# Mutations in a minibinder designed against a Flavobacterium MobB domain protein

The target was a molybdopterin-guanine dinucleotide biosynthesis protein B (MobB) domain-containing protein from Flavobacterium.

Target sequence: MKYIIVKGAKSAGKSETINEVCRRLKPESISKVYFTEAGKIHLQKLFSTSDLSDGTYIITVRKKNILLVSGAPTQQRLSITTILESVNNLNMSPDFAIIAMRGLEKLKNFSTAKELERFGKCIYETKIWRIPSHKYNLTEEWNKRISYLTAITLHNIT

Starting minibinder sequence: DEFVPVPDDEDFTEEDYESYNYSQARHYIPKMLDRMEDLVERGASLDASYAASVRTLIEVARDAKEKLGGPEGADLDAFIEKGEELAERLEARQ

This is the structural model for those sequences.
């Protein structure tokens, strides 16, 4: 599995960034992954990209499965190992992943970048910061960020 | 294949992040343009979104050239030229 990491502090816009990349990819399907008790996984099909938030999603783009970890593992309180092992056990092994991560993971049991090395190869890492604008999503900086990450994703699933 | 990871460091300023991101782009964009060129030469079915994506890579490469400056930025000139030619070829196939 090839993957990219979107790093940033709390409120840097990691989930907003990944969710907008998803919208630009125009997915054929979107499923939210729910992690319930005792390692049970529940998939819920979403009918609109407006329902994307700080969760874990599997999307289909051009017949490829993409894992979106829009909320950082520390924010979801789920290790990336737990997420990926659970998804793999459903025979939904992703072809590509876009993973939010905090720049510093202070929680003892989280080492997201290190854990990911067992599941694939990091092909790109970007560090983002909060765009200081009330209308951040109308800025050239935002559009360049989203367009670039969308291009990276498209090139790696082709 | 040479992605060079930088250790996580919360002491990084926004200027450090920008420098990091453009340094990563400098190494990544040439690899992506080479991959895209290879796909075109193999006769891969590439729609208009791939021409637009190549144009995006060129734009980011120009930004990286301007921000990095010097020899690091100058290395991008050949890849920007290659990218423009590739984008034109992809656009002509529509």
């Amino acid at each position: 599995m090839k993957y990219i990491i979107v790093k940033g502090a709390k409120s840097a816009g990691k989930s907003e960034t990944i969710n907008e990349v998803c919208r630009r990819l125009k997915p054929e399907s979107i499923s939210k992954v729910y992690f319930t008790e005792a390692g049970k996984i529940h998939l819920q099909k979403l009918f609109s990209t407006s329902d994307l938030s700080d969760g874990t999603y599997i999307i289909t783009v051009r017949k490829k499965n993409i894992l979106l970890v829009s909320g950082a593992p520390t924010q979801q309180r789920l290790s990336i190992t737990t997420i990926l092992e659970s998804v793999n056990n459903l025979n939904m092994s992703p072809d590509f992943a876009i993973i939010a991560m905090r720049g510093l993971e202070k929680l003892k049991n989280f080492s997201t970048a290190k854990e990911l090395e067992r599941f694939g190869k990091c092909i790109y890492e970007t560090k983002i910061w909060r765009i200081p604008s009330h209308k951040y999503n109308l800025t050239e900086e935002w559009n360049k960020r989203i367009s670039y990450l969308t291009a990276i994703t498209l090139h790696n699933i082709t | 294949d040479e992605f060079v990871p930088v250790p996580d460091d919360e002491d990084f300023t926004e200027e450090d992040y920008e420098s990091y991101n453009y340094s990563q782009a400098r190494h990544y964009i040439p690899k992506m343009l080479d991959r895209m060129e290879d796909l075109v030469e193999r006769g891969a079915s590439l729609d208009a979104s791939y021409a637009a994506s190549v144009r995006t890579l060129i734009e980011v490469a120009r930004d990286a050239k301007e921000k990095l400056g010097g020899p690091e930025g100058a290395d991008l000139d050949a890849f920007i030229e290659k990218g423009e030619e590739l984008a034109e070829r992809l656009e002509a196939r529509q």

All structures, and all judgements of whether a mutation strengthened, weakened or preserved binding, were computed rather than measured.

## E14Q

E14, in the binder's first helix, rested against target W129. With glutamine substituted, the target was predicted to be held more tightly, and E14Q entered the baseline, the best design so far. Q14 kept the tryptophan contact, while binder E18 came near the like-charged target E141. These contacts did not explain the gain, although removing a charge from a very acidic stretch of the binder may have helped.

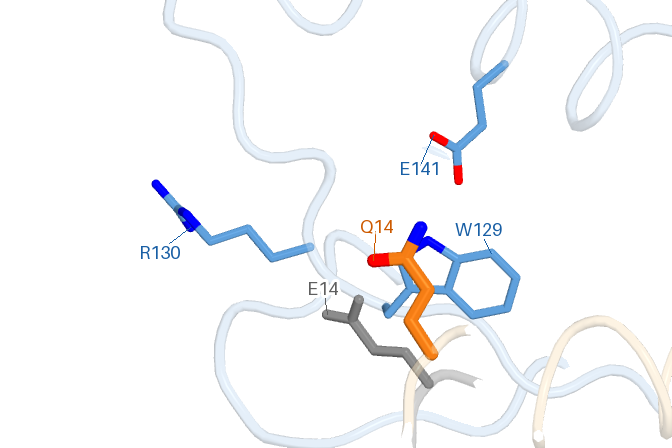
E14Q with target W129, R130 and E141, showing the old side chain in gray, the new one in orange and target residues in blue. Each close-up shows one of several predicted models, with close polar atoms joined by dashes; the text goes by what most predictions agree on, which may be fewer bonds.

## Q24L

Q24, further along the first helix, lay against target Y124. The binder carrying Q24L was a far weaker predicted hit than the baseline and was discarded. It could not be placed reliably on the target. Leucine is similar in size to glutamine but has no amide, which suggested that the site needed a polar group.

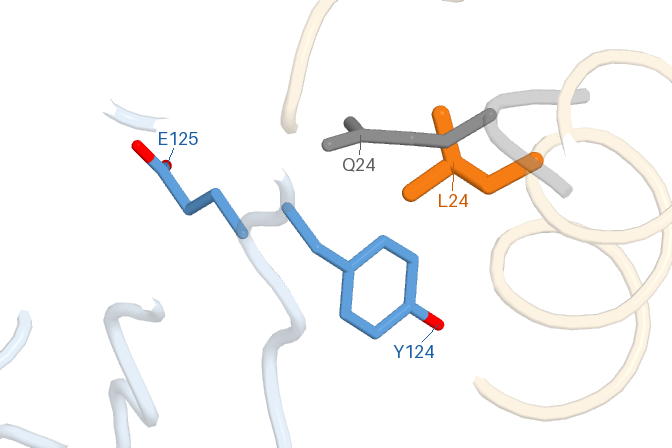
Q24L with target Y124 and E125.

## L57V

L57, in the binder's second helix, contacted target Y148. The L57V variant's predicted affinity sank below the baseline, so leucine stayed. Valine only grazed target A151, and binder I29 and Y50 lost their contacts with target Y148 and R62, respectively. The shorter side chain probably could not fill the space against the target helix.

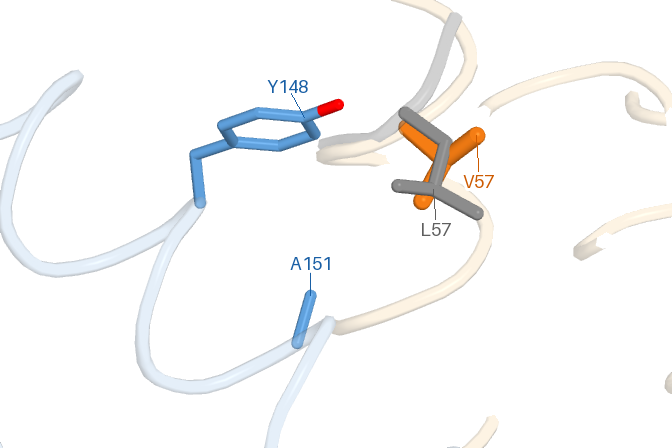
L57V with target Y148 and A151.

## Q24F and L57Y

This variant placed aromatic rings at binder Q24 and L57, which had touched target Y124 and Y148, respectively. The pair seemed to diminish computed affinity severely and was rejected. No dependable model of the complex emerged. Either ring may have crowded the interface, and F24 also lacked the amide, but their effects could not be separated.

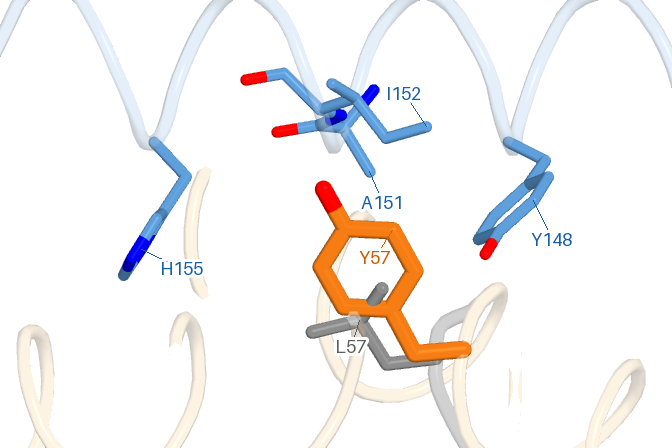
L57Y with target Y148, A151, I152 and H155, with the variant laid onto the earlier design's pose.

## D63E

D63, in the binder's second helix, formed a salt bridge with target K144. With D63E in place, the binder roughly matched the baseline in predicted binding, and aspartate was retained. Glutamate preserved the bridge, presumably because the flexible lysine could accommodate a longer partner. A new salt bridge between binder D8 and target R102 brought no evident benefit.

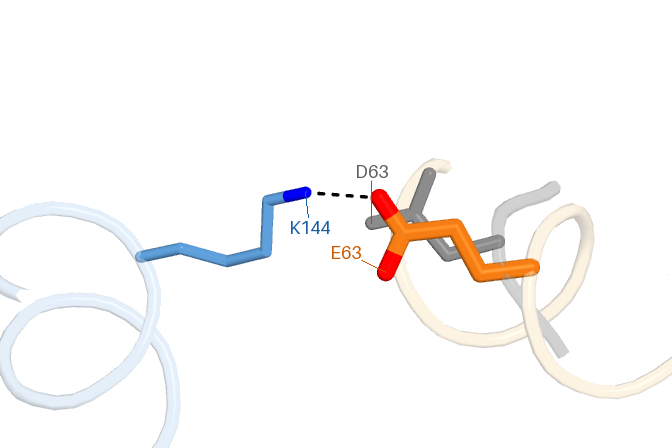
D63E with target K144.

## Y28I and A74E

Y28, in the binder's first helix, touched target I123, Y124 and I152 and hydrogen-bonded to N156, whereas A74, in the third helix, had no consistent target contact. Owing to Y28I and A74E together, the modelled complex strengthened, and both were carried forward.

I28 kept target Y124 and I152 but gave up I123 and N156. Binder L57 gained a contact with target H155, and binder N21 lost a hydrogen bond to the target K127 backbone. E74 remained off the interface. A compact hydrophobic residue at 28 may have let the helices settle closer, but neither mutation was tested alone, so neither could be credited.

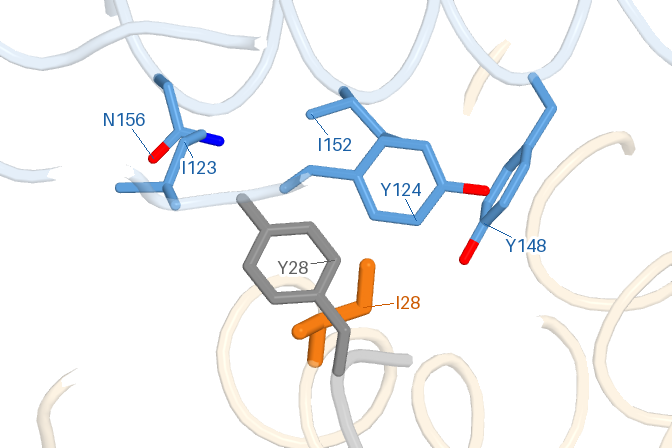
Y28I with target I123, Y124, Y148, I152 and N156.

## L57P

Binder L57 now touched target Y148, A151 and H155. Were L57P adopted, the target was expected to be held more weakly, so the baseline stood. Proline retained only H155, and the binder shifted, separating its I28, I29 and S49 from target Y124, Y148 and R62, respectively. Proline lacks both leucine's reach and a backbone amide hydrogen, so it probably underfilled the site and strained the helix.

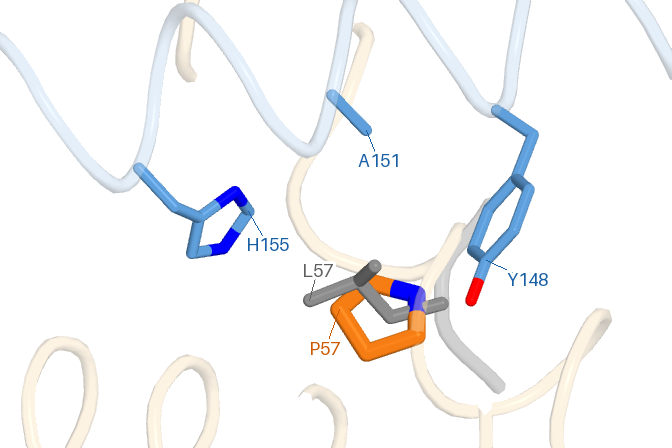
L57P with target Y148, A151 and H155.

## E59G

E59, in the binder's second helix, sat close to another negative charge, target E140. The binder with E59G was a predicted hit comparable to the baseline, which was left unchanged. Glycine made no lasting target contact. Either the repulsion mattered little, or its relief was offset by glycine's low helix propensity.

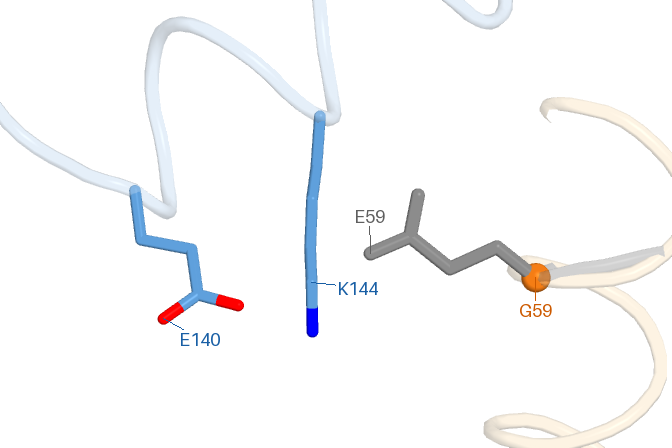
E59G with target E140 and K144.

## L39Y and T56N

L39, in the binder's first helix, brushed target T158, while T56, in the second, lay against target S147 and A151. The predicted affinity of the L39Y and T56N variant fell far below the baseline, and both were dropped. Its position on the target was uncertain. Tyrosine may have been too bulky, or asparagine too polar beside A151, but the pairing left the cause unresolved.

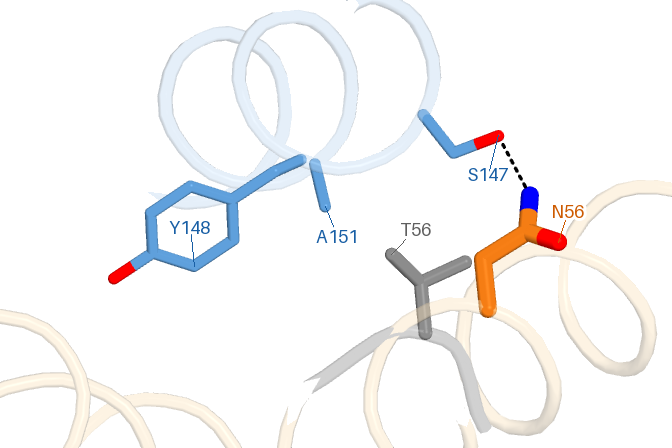
T56N with target S147, Y148 and A151.

## Y20Q

Y20, in the binder's first helix, had initially contacted target E125 and K127 but engaged neither consistently in the current baseline. Y20Q seemed to enhance modelled affinity and was adopted.

Q20 hydrogen-bonded to the backbone of target E125 and K127 and to the E125 side chain, and lay against T126 and K127. Its amide can both donate and accept hydrogen bonds, which plausibly suited the exposed edge of this strand. The binder also moved: its F3 left target C122, Y124 and E125, its D9 reached target L104, and its F12 reached target K7 and G8.

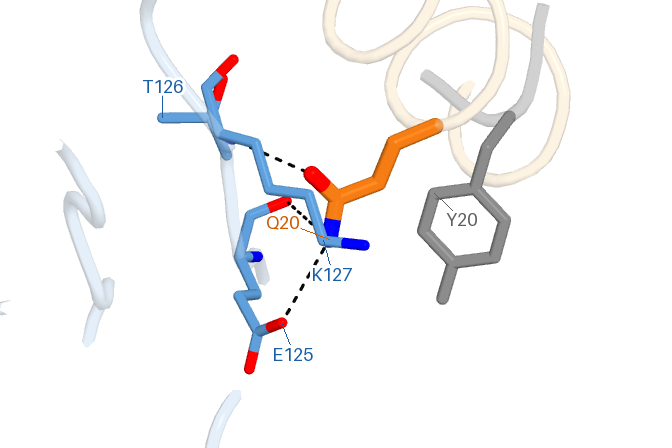
Y20Q with target E125, T126 and K127.

## F12V and L57V

F12, in the loop before the binder's first helix, touched target K7, G8 and K127, while binder L57 touched target Y148, A151 and H155. With valine at both positions, the binder was predicted to underperform the baseline by a wide margin, and the pair was rejected. No credible bound arrangement was found. L57V had already been unfavorable in an earlier baseline, and shrinking a second hydrophobic residue may have compounded the loss.

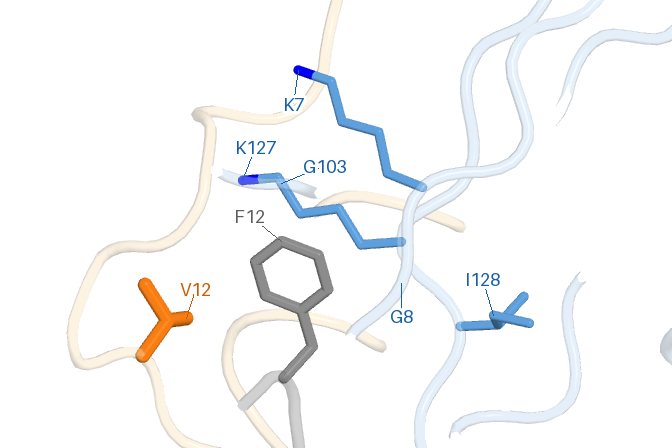
F12V with target K7, G8, G103, K127 and I128, with the variant laid onto the earlier design's pose.

## F12V

Here only binder F12, the neighbor of target K7, G8 and K127, was replaced. Owing to F12V, the computed complex weakened, though less than with the double mutation, and phenylalanine was kept. Valine found no stable partner and the binder shifted, losing contacts from its D9 to target L104, its Y17 to target I128 and its Q20 to the target E125 backbone. The large ring probably anchored the loop.

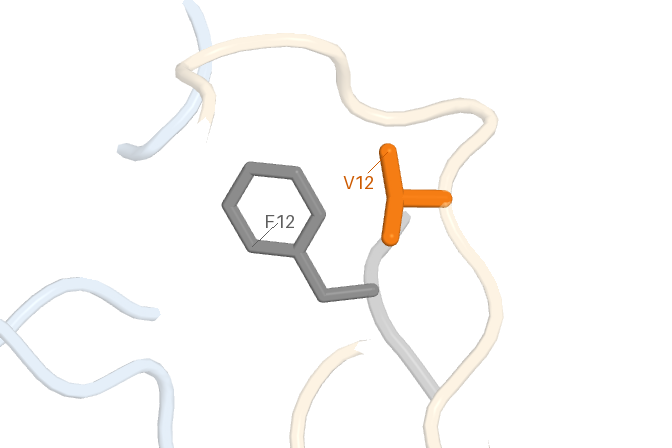
F12V with the old binder laid onto the new pose, where no target residue is close enough to be drawn.

## L57M

Methionine was next substituted for binder L57, against target Y148, A151 and H155. Had L57M been adopted, the predicted hold on the target would have been weaker, so it was set aside. M57 merely skimmed H155, and binder I29 again lost target Y148. Since methionine is hydrophobic and at least as long as leucine, the site appeared to depend on leucine's branched shape.

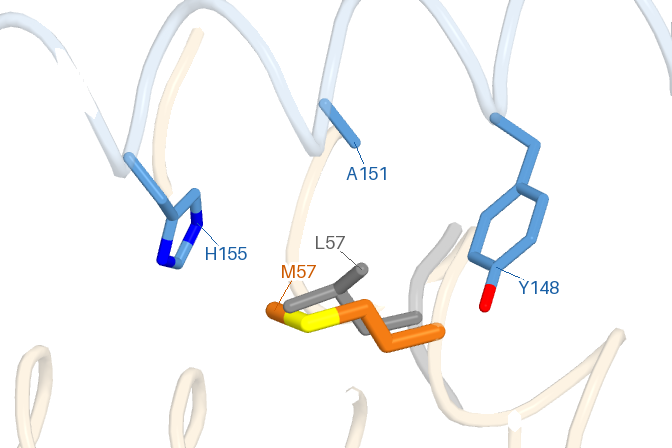
L57M with target Y148, A151 and H155.

## E59M

Binder E59, still near the like-charged target E140, was changed to methionine. The resulting binder was comparable to the baseline in predicted affinity and was not retained. M59 lay against target K144, while binder L57 lost target A151. Because methionine removed the charge without glycine's cost to the helix, the repulsion was probably minor.

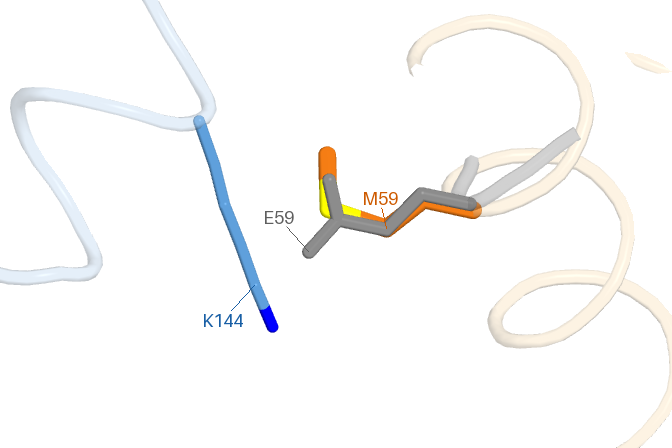
E59M with target K144.

## D47N

D47, in the loop between the binder's first two helices, formed a salt bridge with target R62. The D47N variant's predicted affinity dropped far beneath the baseline, and aspartate stayed. N47 made only glancing contact with the arginine. As asparagine nearly preserves aspartate's shape, the loss pointed to the negative charge as the essential feature.

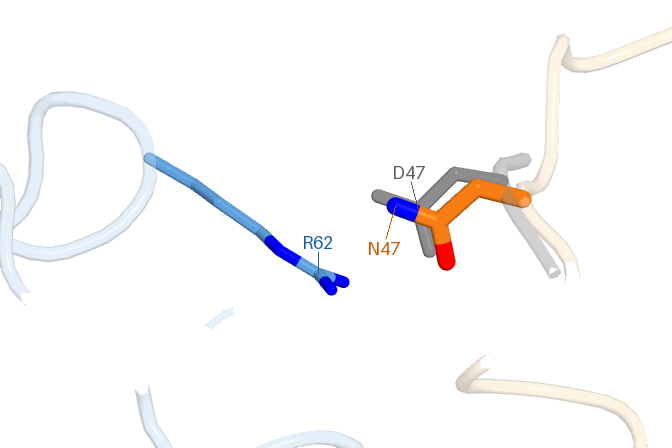
D47N with target R62.

## E10L

E10, in the binder's N-terminal loop, touched target G103. E10L seemed to leave computed affinity essentially intact, and the baseline did not change. L10 contacted both target G103 and L104, while binder D9 exchanged L104 for target A9 and a hydrogen bond to the target K10 backbone. The loop apparently traded one set of contacts for another of similar value.

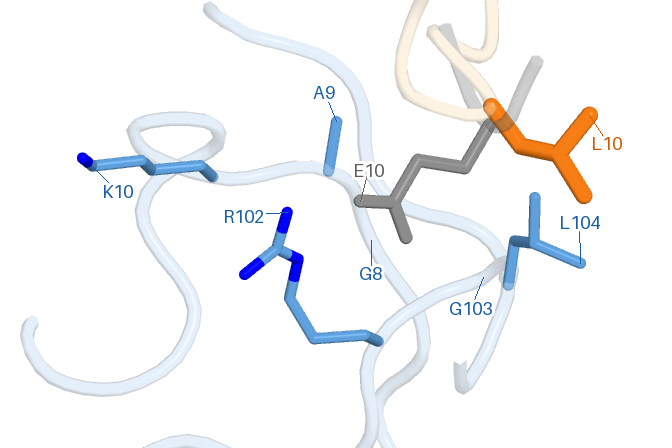
E10L with target G8, A9, K10, R102, G103 and L104.

## D63N

Binder D63, the salt-bridge partner of target K144, was changed to its neutral amide. With D63N in place, the binder approximately equalled the baseline in predicted binding and was not carried forward. N63 scarcely reached the lysine. This bridge therefore seemed dispensable, unlike that at D47, perhaps because it lay exposed at the rim of the interface.

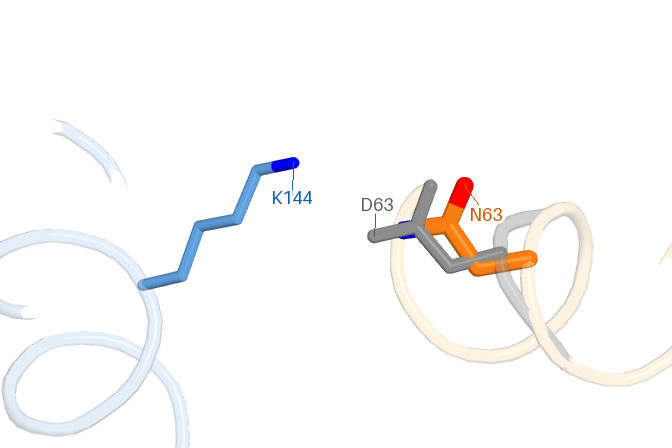
D63N with target K144.

## N21V

N21, in the binder's first helix, hydrogen-bonded to target Y124 and T126. After N21V, the modelled complex remained about as strong as before, and asparagine was retained. Valine touched target Y148 instead, binder Q20 gained a hydrogen bond to target T126, and binder F12 moved from target K7 and G8 to I128 and W129. These rearrangements may have compensated for the lost bonds.

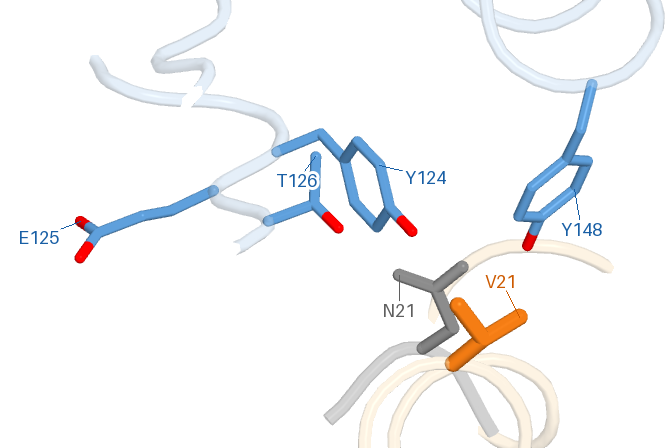
N21V with target Y124, E125, T126 and Y148.

## The design combining E14Q, Y20Q, Y28I and A74E

The best design was the baseline established by Y20Q. Its predicted binding was far better than that of the starting minibinder, and its interface was modelled with confidence.

Final sequence: DEFVPVPDDEDFTQEDYESQNYSQARHIIPKMLDRMEDLVERGASLDASYAASVRTLIEVARDAKEKLGGPEGEDLDAFIEKGEELAERLEARQ

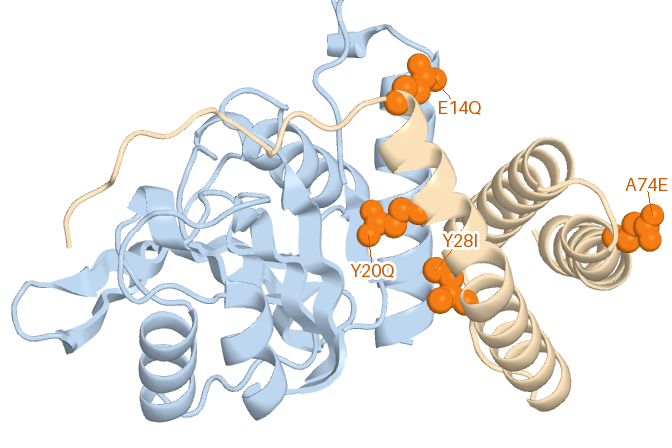
The whole final complex, with the target in pale blue, the binder in pale orange and the side chains that differ from the start as orange spheres.

## What the predictions favored against this target

Along the target segment from Y124 to W129, the predictions favored glutamine at binder positions 14, 20 and 24, with the latter two hydrogen-bonding to the strand backbone. They also favored the large ring of F12 beside target K7, G8 and K127.

Against the target helix bearing Y148, A151, I152 and H155, they favored closely fitted hydrophobic side chains, notably leucine at binder position 57. Isoleucine suited position 28, although it was assessed only alongside A74E. Binder I29, M32, M36 and V60 completed this surface but were never varied. At target R62, the predictions called for a negative charge at binder position 47, accompanied by hydrogen bonds from binder S49 and Y50.

Binder positions 10, 21, 59 and 63 tolerated the substitutions tried, without predicted gain. The changes to avoid were neutralizing D47, making Q24 hydrophobic, shrinking F12, replacing L57 with valine, proline or methionine, and introducing the pairs Q24F with L57Y or L39Y with T56N.